Single changes to a nanobody against a Ligilactobacillus DUF1836 protein

The target is a DUF1836 domain-containing protein from Ligilactobacillus.

Target sequence: MENFDIKLWLSDLDDHHLPKWEEFPDFELYMEQLVSLGNSYLACFSETPLTSSMINSYVKKGLMSRPEKKRYRAEHIAELIVISLLKTTYPLETIRNCIERVIRDEESVQIAYDNFSDRFNQTLHALYSGNDSISIKMPATKLECVSISEELAVRAVIYRLVSQKIMSSKNE

Starting nanobody, numbered sequentially along the chain: EVQLVESGGGLVQAGGSLGLSCSASGLTSSILMTGWYRQAPGKQREFVARIFDDGRTKYADTVKGRFTISRDNAKNTVYLQMNSLKPEDTAVYYCSSFLDSGRWYWGQGTLVTVSS

Predicted structure:
């Protein structure tokens, strides 16, 4: 009989919510600091530790903005969090296309990130509280289509994380 | 282990003043910045003030001119002097330090209650 307590695990996960932009350190980071910070933010949500090689690859592939003189800022932290979470569920080309669309529509990286973070944290809290319900309203506008796609992407990541944890706990 | 301990919270009348301190111990690398944050009941945590290793400071608009952040490097202690307090300043106040290692550390918080 499995003694894994899903409620306790979800409670711990909900307590480790994604940071908002204002919580980021507001100065320039070296690569090593960015890796350390990223891993601390993502520890509860990813099994694969972040590496400098991964960050370099994201920049080379155009998913993540180039650093200036090997220094990273809040926009890089935000991009890194989003890429790392979506990568668990979506191919990198899909992620790049979504990021380019956000830039093209002139939405700021900060606003886009805070919207993503809010949706992620709200979905976690709803799931933990037992209040998560899936009600997808047919979108009538381009803005509504974008909003629902962002909500679905966040849910896909979270549901994959939760289902994977439950499935792996049966083996212990 | 790195520990941050806040102190100085308590009950104070509107228009009054209160000083908070945040002491750091067990440091494994240098502190790049220390900030104060607060969380009122039923609200999200919000930024209050920061002090950087080079002495620069930053304040939230809601506290500018009333609060002053300062540092005593000899004691590894950061202070928040809060003047002209309002009932809206009632919250649990947390300090947090970002270290050169790329890690945030948080204190447990100290309650400030401002009564009219």
């Amino acid at each position: 009989m499995e003694n894994f307590d899903i409620k306790l695990w979800l409670s711990d996960l909900d307590d480790h919510h994604l940071p908002k932009w204002e919580e980021f350190p507001d100065f320039e980071l070296y690569m090593e600091q960015l890796v350390s910070l990223g891993n601390s933010y993502l520890a509860c949500f990813s099994e694969t530790p972040l590496t400098s090689s991964m960050i370099n690859s994201y920049v080379k592939k155009g998913l993540m903005s180039r650093p200036e003189k090997k220094r990273y800022r809040a926009e890089h932290i935000a991009e890194l969090i989003v890429i790392s979470l979506l990568k668990t569920t979506y191919p990198l080309e899909t992620i790049r296309n979504c990021i380019e669309r956000v830039i093209r529509d002139e939405e700021s990286v900060q606003i886009a990130y805070d919207n993503f973070s809010d949706r992620f944290n709200q979905t976690l809290h709803a799931l933990y509280s037992g209040n998560d319900s899936i009600s997808i309203k047919m979108p009538a506008t381009k803005l509504e289509c974008v909003s629902i796609s962002e909500e679905l992407a966040v849910r896909a990541v979270i549901y994959r994380l939760v289902s994977q944890k439950i499935m792996s706990s049966k083996n212990e | 282990e790195v520990q941050l301990v806040e102190s100085g919270g308590g009950l104070v009348q509107a228009g009054g003043s209160l000083g908070l301190s945040c002491s750091a111990s067990g440091l494994t690398s240098s502190i790049l910045m220390t900030g104060w944050y607060r969380q009122a009941p039923g609200k999200q945590r919000e930024f209050v003030a920061r002090i950087f290793d080079d002495g620069r400071t930053k304040y939230a608009d809601t506290v500018k001119g009333r609060f002053t952040i300062s540092r005593d490097n000899a004691k590894n202690t950061v202070y928040l002097q809060m003047n002209s307090l309002k009932p809206e300043d009632t919250a649990v106040y947390y300090c947090s330090s970002f270290l050169d290692s790329g890690r945030w550390y948080w204190g447990q918080g100290t309650l400030v209650t401002v009564s009219s």

All structures and outcomes here come from prediction, and none has been confirmed by experiment.

The first variant changes binder Asp100 to Ser in CDR3 and, judged against the starting design, has greatly diminished predicted binding. Asp100 hydrogen bonds to Gln33, on a target helix, through both its backbone and its side chain. The shorter serine may not reach Gln33, but the variant has no reliable pose in which to check this. Asp100 stays.

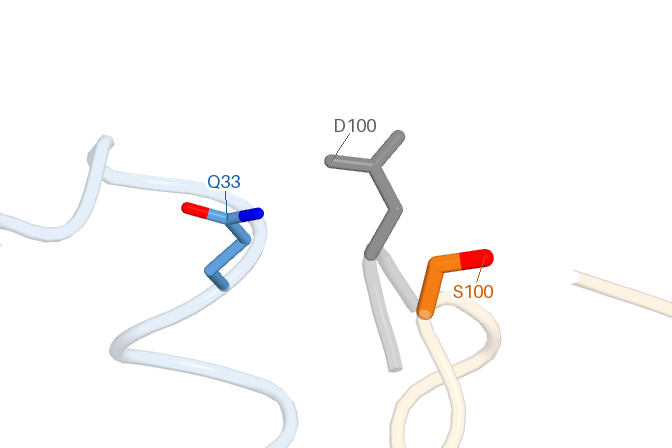
Asp100 to Ser beside target Gln33, with the old side chain in gray, the new one in orange and the target in blue. The close-ups each come from a single predicted structure, whose polar contacts are dashed; the text counts only contacts that most of the models share.

In terms of predicted binding, Phe98 to Tyr in CDR3 is neither a gain nor a loss. Phe98 lies against target Pro25, Phe27 and Leu29. Tyrosine keeps Pro25 and Phe27, trades Leu29 for Leu37 and hydrogen bonds to target Tyr41. The pose shifts, so that binder Trp104 bonds to the target backbone at Glu23 and Phe24 while binder Phe47 and Arg50 lose contacts with target Glu22. The gains and losses may cancel, and Phe98 is retained.

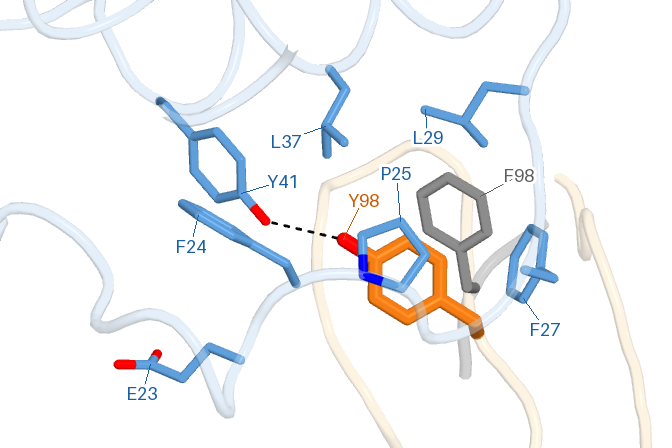
Phe98 to Tyr, with target residues including Pro25, Phe27, Leu29, Leu37 and Tyr41.

It would seem that Arg50 to Gln in CDR2 leaves predicted affinity about where it was. Arginine forms a salt bridge with target Asp26 and a hydrogen bond to the backbone of Glu22, whereas the neutral glutamine bonds to the backbone of Glu23. The binder shifts, and its Lys58 also loses a salt bridge to Asp26. Framework residues Gln39, Gly42 and Gln44 perhaps compensate by reaching target Asp15, His125 and Asp14, respectively. The change is not kept.

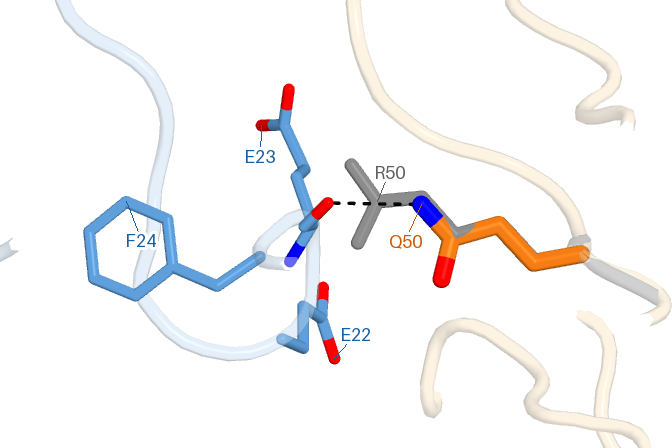
Arg50 to Gln near target Glu22, Glu23 and Phe24, with the old binder laid onto the new pose.

In this model, Asp100 to Asn appears to leave the nanobody worse at binding the target. Asparagine is close to aspartate in shape, but is neutral and replaces an acceptor oxygen with a donor group. That could disturb the hydrogen bonding to target Gln33 in this design, though no dependable pose emerges to show it. Asp100 stays.

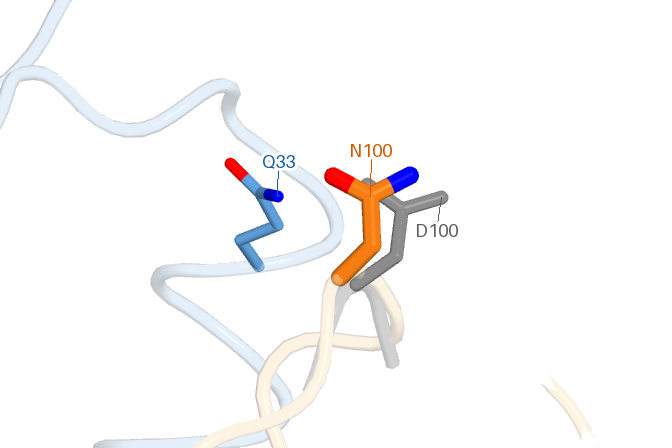
Asp100 to Asn beside target Gln33.

The Phe98 to Thr variant is assessed next, and its predicted binding is far weaker than that of the starting design, still the best so far. The complex is too uncertain for new contacts to be read. A small polar side chain probably cannot cover target Pro25, Phe27 and Leu29, a nonpolar patch that both phenylalanine and tyrosine reach. The change is dropped.

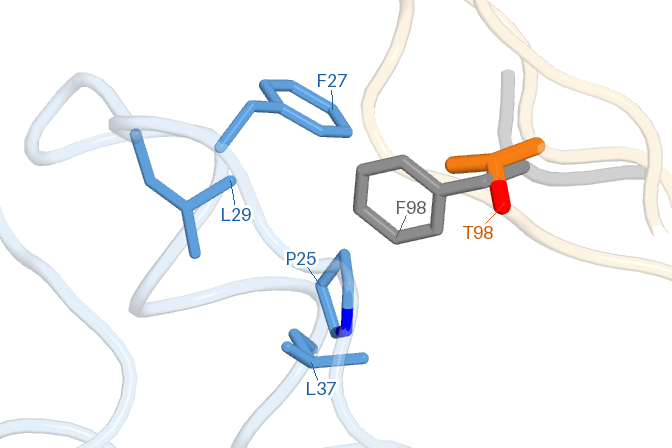
Phe98 to Thr laid onto the earlier design's pose, with target Pro25, Phe27, Leu29 and Leu37.

When Phe52 to Gln is introduced in CDR2, the modelled complex is tighter. Phenylalanine rests against target Asp26, while glutamine contacts both Asp26 and Phe27 and hydrogen bonds to the Asp26 backbone. A slimmer, more flexible side chain may fit this target loop better. The pose also moves: binder Gln44 meets target Asp14 and His17, binder Lys58 loses its salt bridge, and binder Ser101 and Gly102 lose backbone hydrogen bonds to target Ser36 and Leu37. The gain therefore need not be purely local. Gln52 is carried forward.

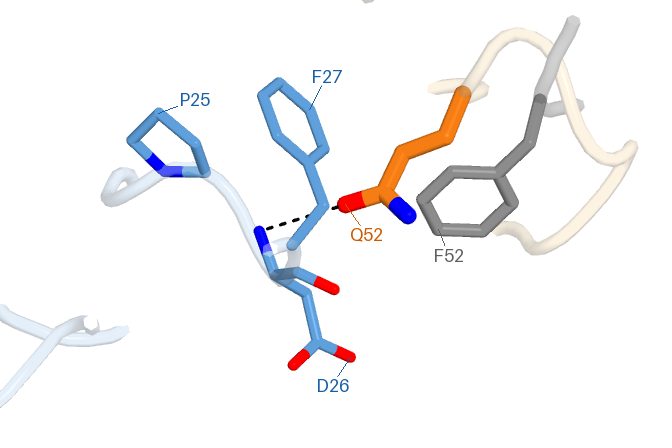
Phe52 to Gln with target Pro25, Asp26 and Phe27.

Judged against the best design so far, which now has Gln52, binder Met33 to Leu in CDR1 confers diminished predicted binding. Both side chains sit against target Pro25 and Phe27, so the contacts do not explain the loss. Unbranched methionine may simply follow that surface more closely, and it is retained.

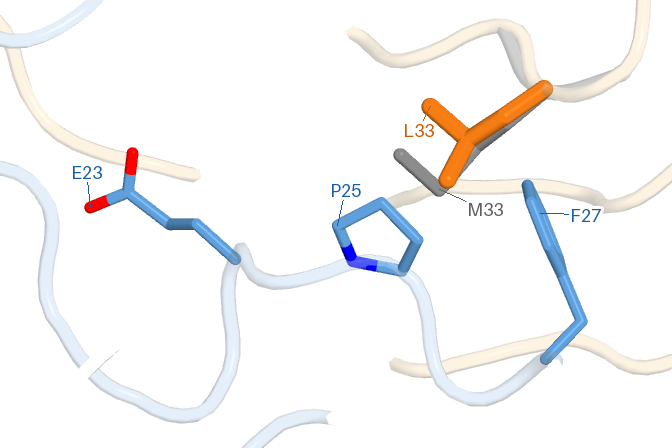
Met33 to Leu with target Glu23, Pro25 and Phe27.

In terms of predicted binding, Arg50 to Lys is a large improvement over the best design so far. In the current pose arginine hydrogen bonds to the target backbone at Glu22 and Phe24, and lysine does the same, which leaves the gain unexplained by contacts. One possibility is that a compact ammonium group fits among the loop's carbonyls better than a broad guanidinium group. Lys50 is carried forward with Gln52.

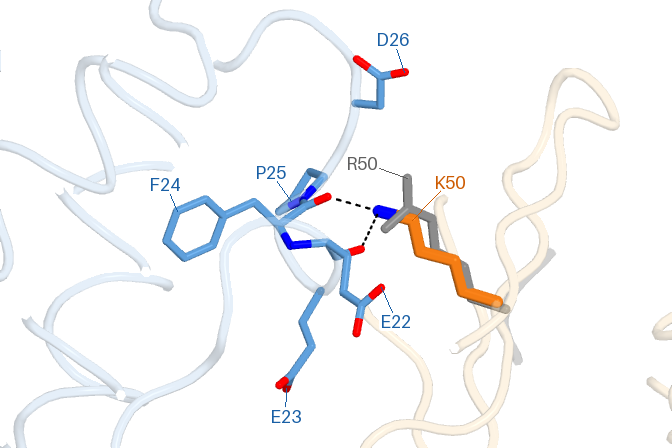
Arg50 to Lys with the target stretch from Glu22 to Asp26.

It would seem that Trp104 to Leu in CDR3 leaves predicted affinity higher. Tryptophan by now lies against target Leu37, whereas leucine settles on Ser40 and Tyr41 of the same helix. Binder Met33 also gains contact with target Phe24, and binder Phe98 with target Pro25. Removing the bulky ring may let these neighbors seat more closely. Leu104 joins Lys50 and Gln52 in the best design so far.

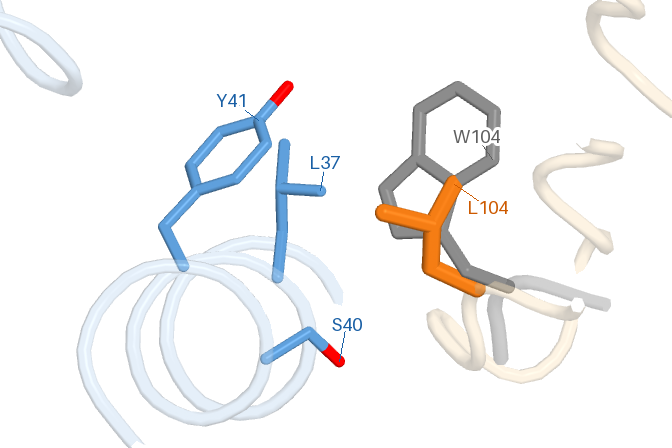
Trp104 to Leu with target Leu37, Ser40 and Tyr41.

In this model, Tyr59 to Asn in CDR2 appears to leave the binder no better or worse at binding. Tyrosine only grazes target Glu22, and asparagine makes no lasting contact, so the position probably contributes little. Tyr59 stays.

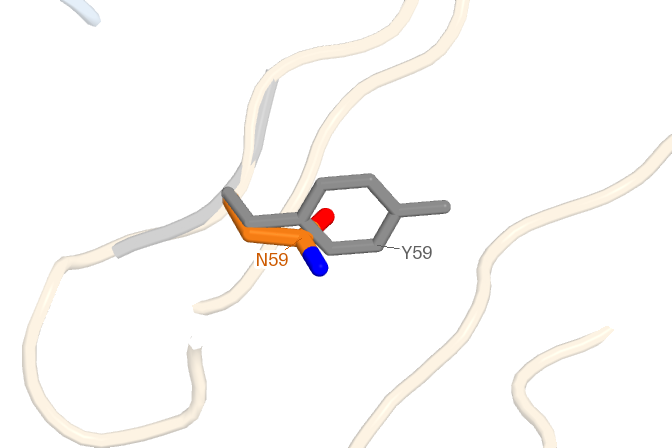
Tyr59 to Asn, with no target residue close enough to be drawn.

For the Asp100 to Arg variant, computed binding is on par with that of the best design so far. Arginine keeps the hydrogen bond from its backbone to target Gln33, but loses the side-chain bond to Gln33 and the backbone bond to target Tyr30. Binder Arg45 also lets go of the backbone of target Asp15. Negative charge at position 100 thus looks dispensable here. Serine and asparagine were tested in the starting design, which may have depended more on this site. The change is not kept.

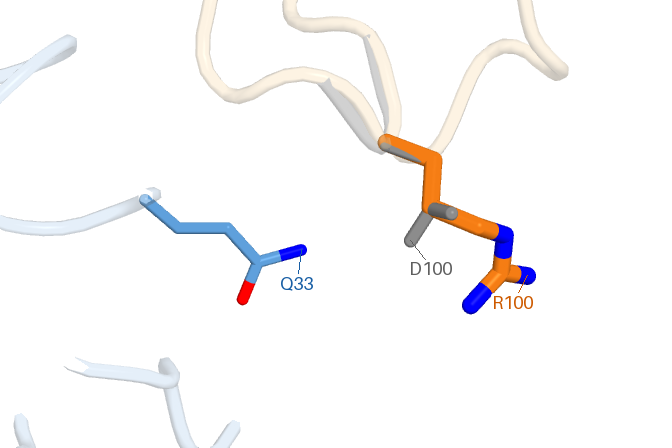
Asp100 to Arg beside target Gln33.

When Ser101 to Gln is introduced in CDR3, the predicted complex is about as tight as before. Serine has only a glancing contact with target Ser36, and glutamine finds no stable partner. Nearby, binder Phe98 moves from target Pro25 and Phe27 to Gln33, binder Met33 loses target Phe24, and the backbone of binder Leu104 bonds to target Ser40. These rearrangements seem to balance, and Ser101 stays.

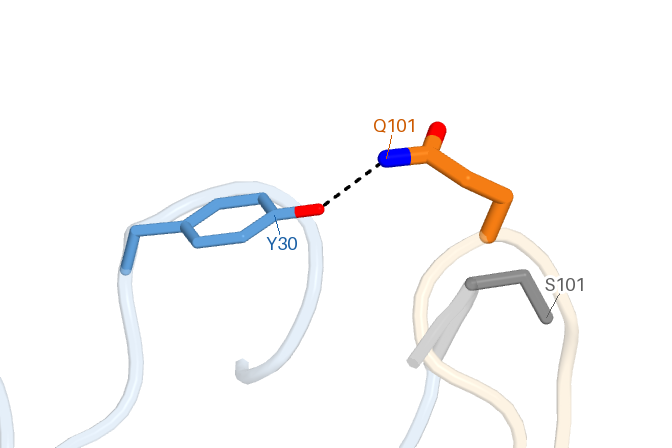
Ser101 to Gln with target Tyr30.

Judged against the best design so far, Gln52 to Leu confers no clear change in predicted binding. Leucine still rests on target Asp26 and Phe27 but cannot make glutamine's hydrogen bond to the backbone. The salt bridge to Asp26 passes from binder Arg56 to Lys50. This suggests that fit matters more at position 52 than the hydrogen bond does. Gln52 is retained.

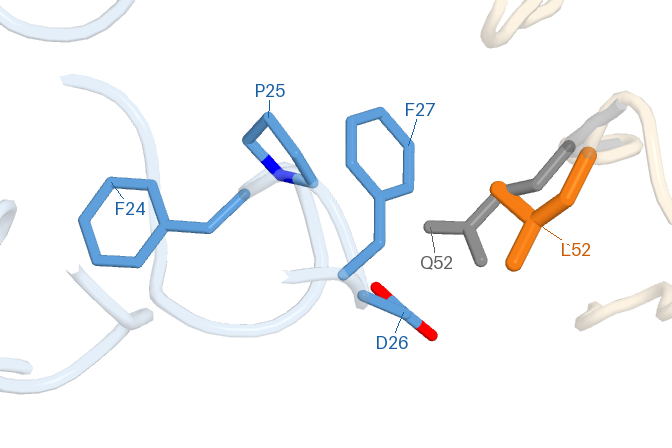
Gln52 to Leu with target Phe24, Pro25, Asp26 and Phe27.

In terms of modelled binding, Leu104 to Met is neither a gain nor a loss. Leucine sits against target Ser40 and Tyr41, while methionine only brushes these and Leu37. Since lighter contact serves about as well, the earlier gain here may owe more to losing tryptophan's bulk than to any particular leucine contact. Leu104 stays.

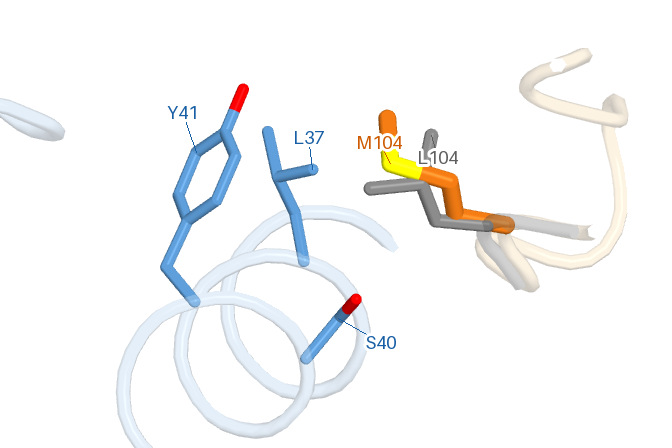
Leu104 to Met with target Leu37, Ser40 and Tyr41.

It would seem that Gln52 to Phe, which restores the starting residue, leaves predicted affinity lower. The ring contacts target Asp26 and Phe27 without the backbone hydrogen bond, but leucine lacks that bond too, so bulk or rigidity is the likelier cause. Binder Met33, Gln39 and Gly42 lose their contacts with target Phe24, Asp15 and His125. New salt bridges, from binder Arg45 to target Glu23 and from binder Lys50 and Lys58 to target Asp26, do not make up the difference. Gln52 stays.

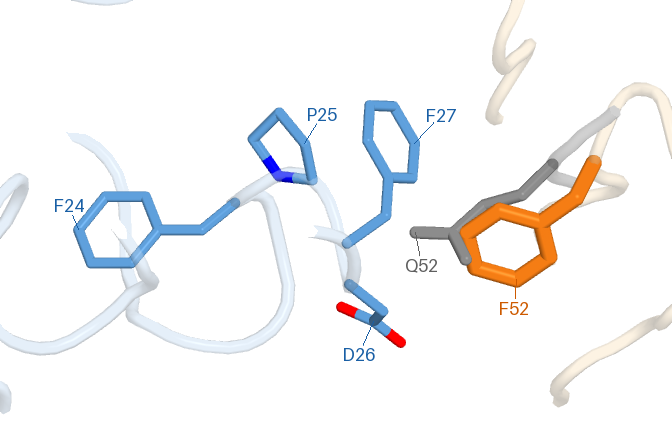
Gln52 to Phe with target Phe24, Pro25, Asp26 and Phe27.

The Ser101 to Asp variant has predicted binding on par with that of the best design so far. Either residue only skims target Ser36, so the added charge probably has little to act on. A backbone hydrogen bond between binder Gly102 and target Leu37 returns without evident benefit. The change is not kept.

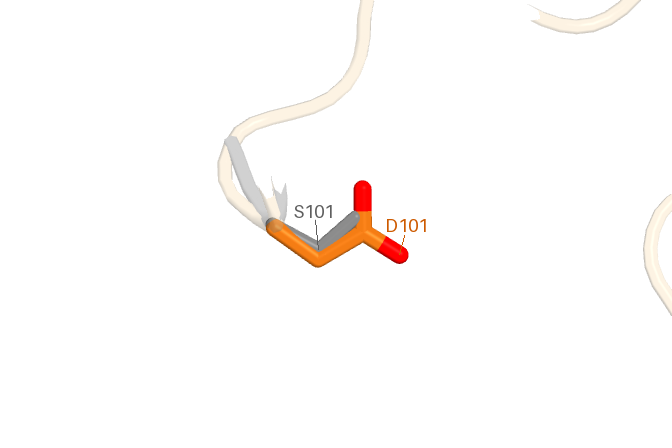
Ser101 to Asp, with no target residue near enough to be drawn.

The best design overall combines Arg50 to Lys, Phe52 to Gln and Trp104 to Leu. It is predicted to bind far better than the start, and its interface is modelled with confidence.

Final sequence: EVQLVESGGGLVQAGGSLGLSCSASGLTSSILMTGWYRQAPGKQREFVAKIQDDGRTKYADTVKGRFTISRDNAKNTVYLQMNSLKPEDTAVYYCSSFLDSGRLYWGQGTLVTVSS

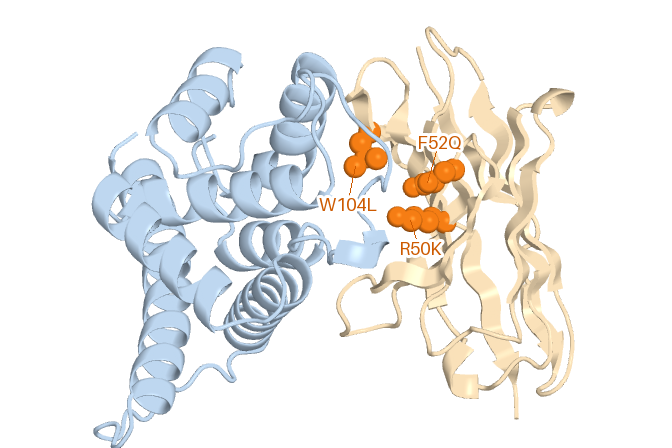
The whole final complex, with the target in pale blue, the binder in pale orange and the side chains that differ from the start as orange spheres.

The predictions favor a binder that fits closely around the target stretch from Glu22 to Leu29. On its nonpolar side, target Pro25 and Phe27 are best served by an aromatic ring at binder position 98 and by methionine over leucine at 33, with binder Leu32 alongside. For the backbone of that stretch, lysine is strongly favored over arginine at binder position 50, and position 52 suits a medium-sized, nonaromatic residue such as glutamine or leucine.

Along the target helix from Gln33 to Tyr41, the predictions favor leucine or methionine at binder position 104. Aspartate suits position 100, although arginine does about as well in the improved design. The framework extends the modelled interface to target Asp14, Asp15, His17 and His125 through binder Gln39, Gly42, Gln44 and Arg45, none of which was varied. Binder positions 59 and 101 are indifferent to the changes tried.

The predicted liabilities are bulky rings at binder positions 52 and 104, threonine at 98, leucine at 33 and, at least in the starting design, serine or asparagine at 100. Although this target surface is acidic, extra salt bridges do not by themselves improve predicted binding, and side-chain size and shape appear to count for more.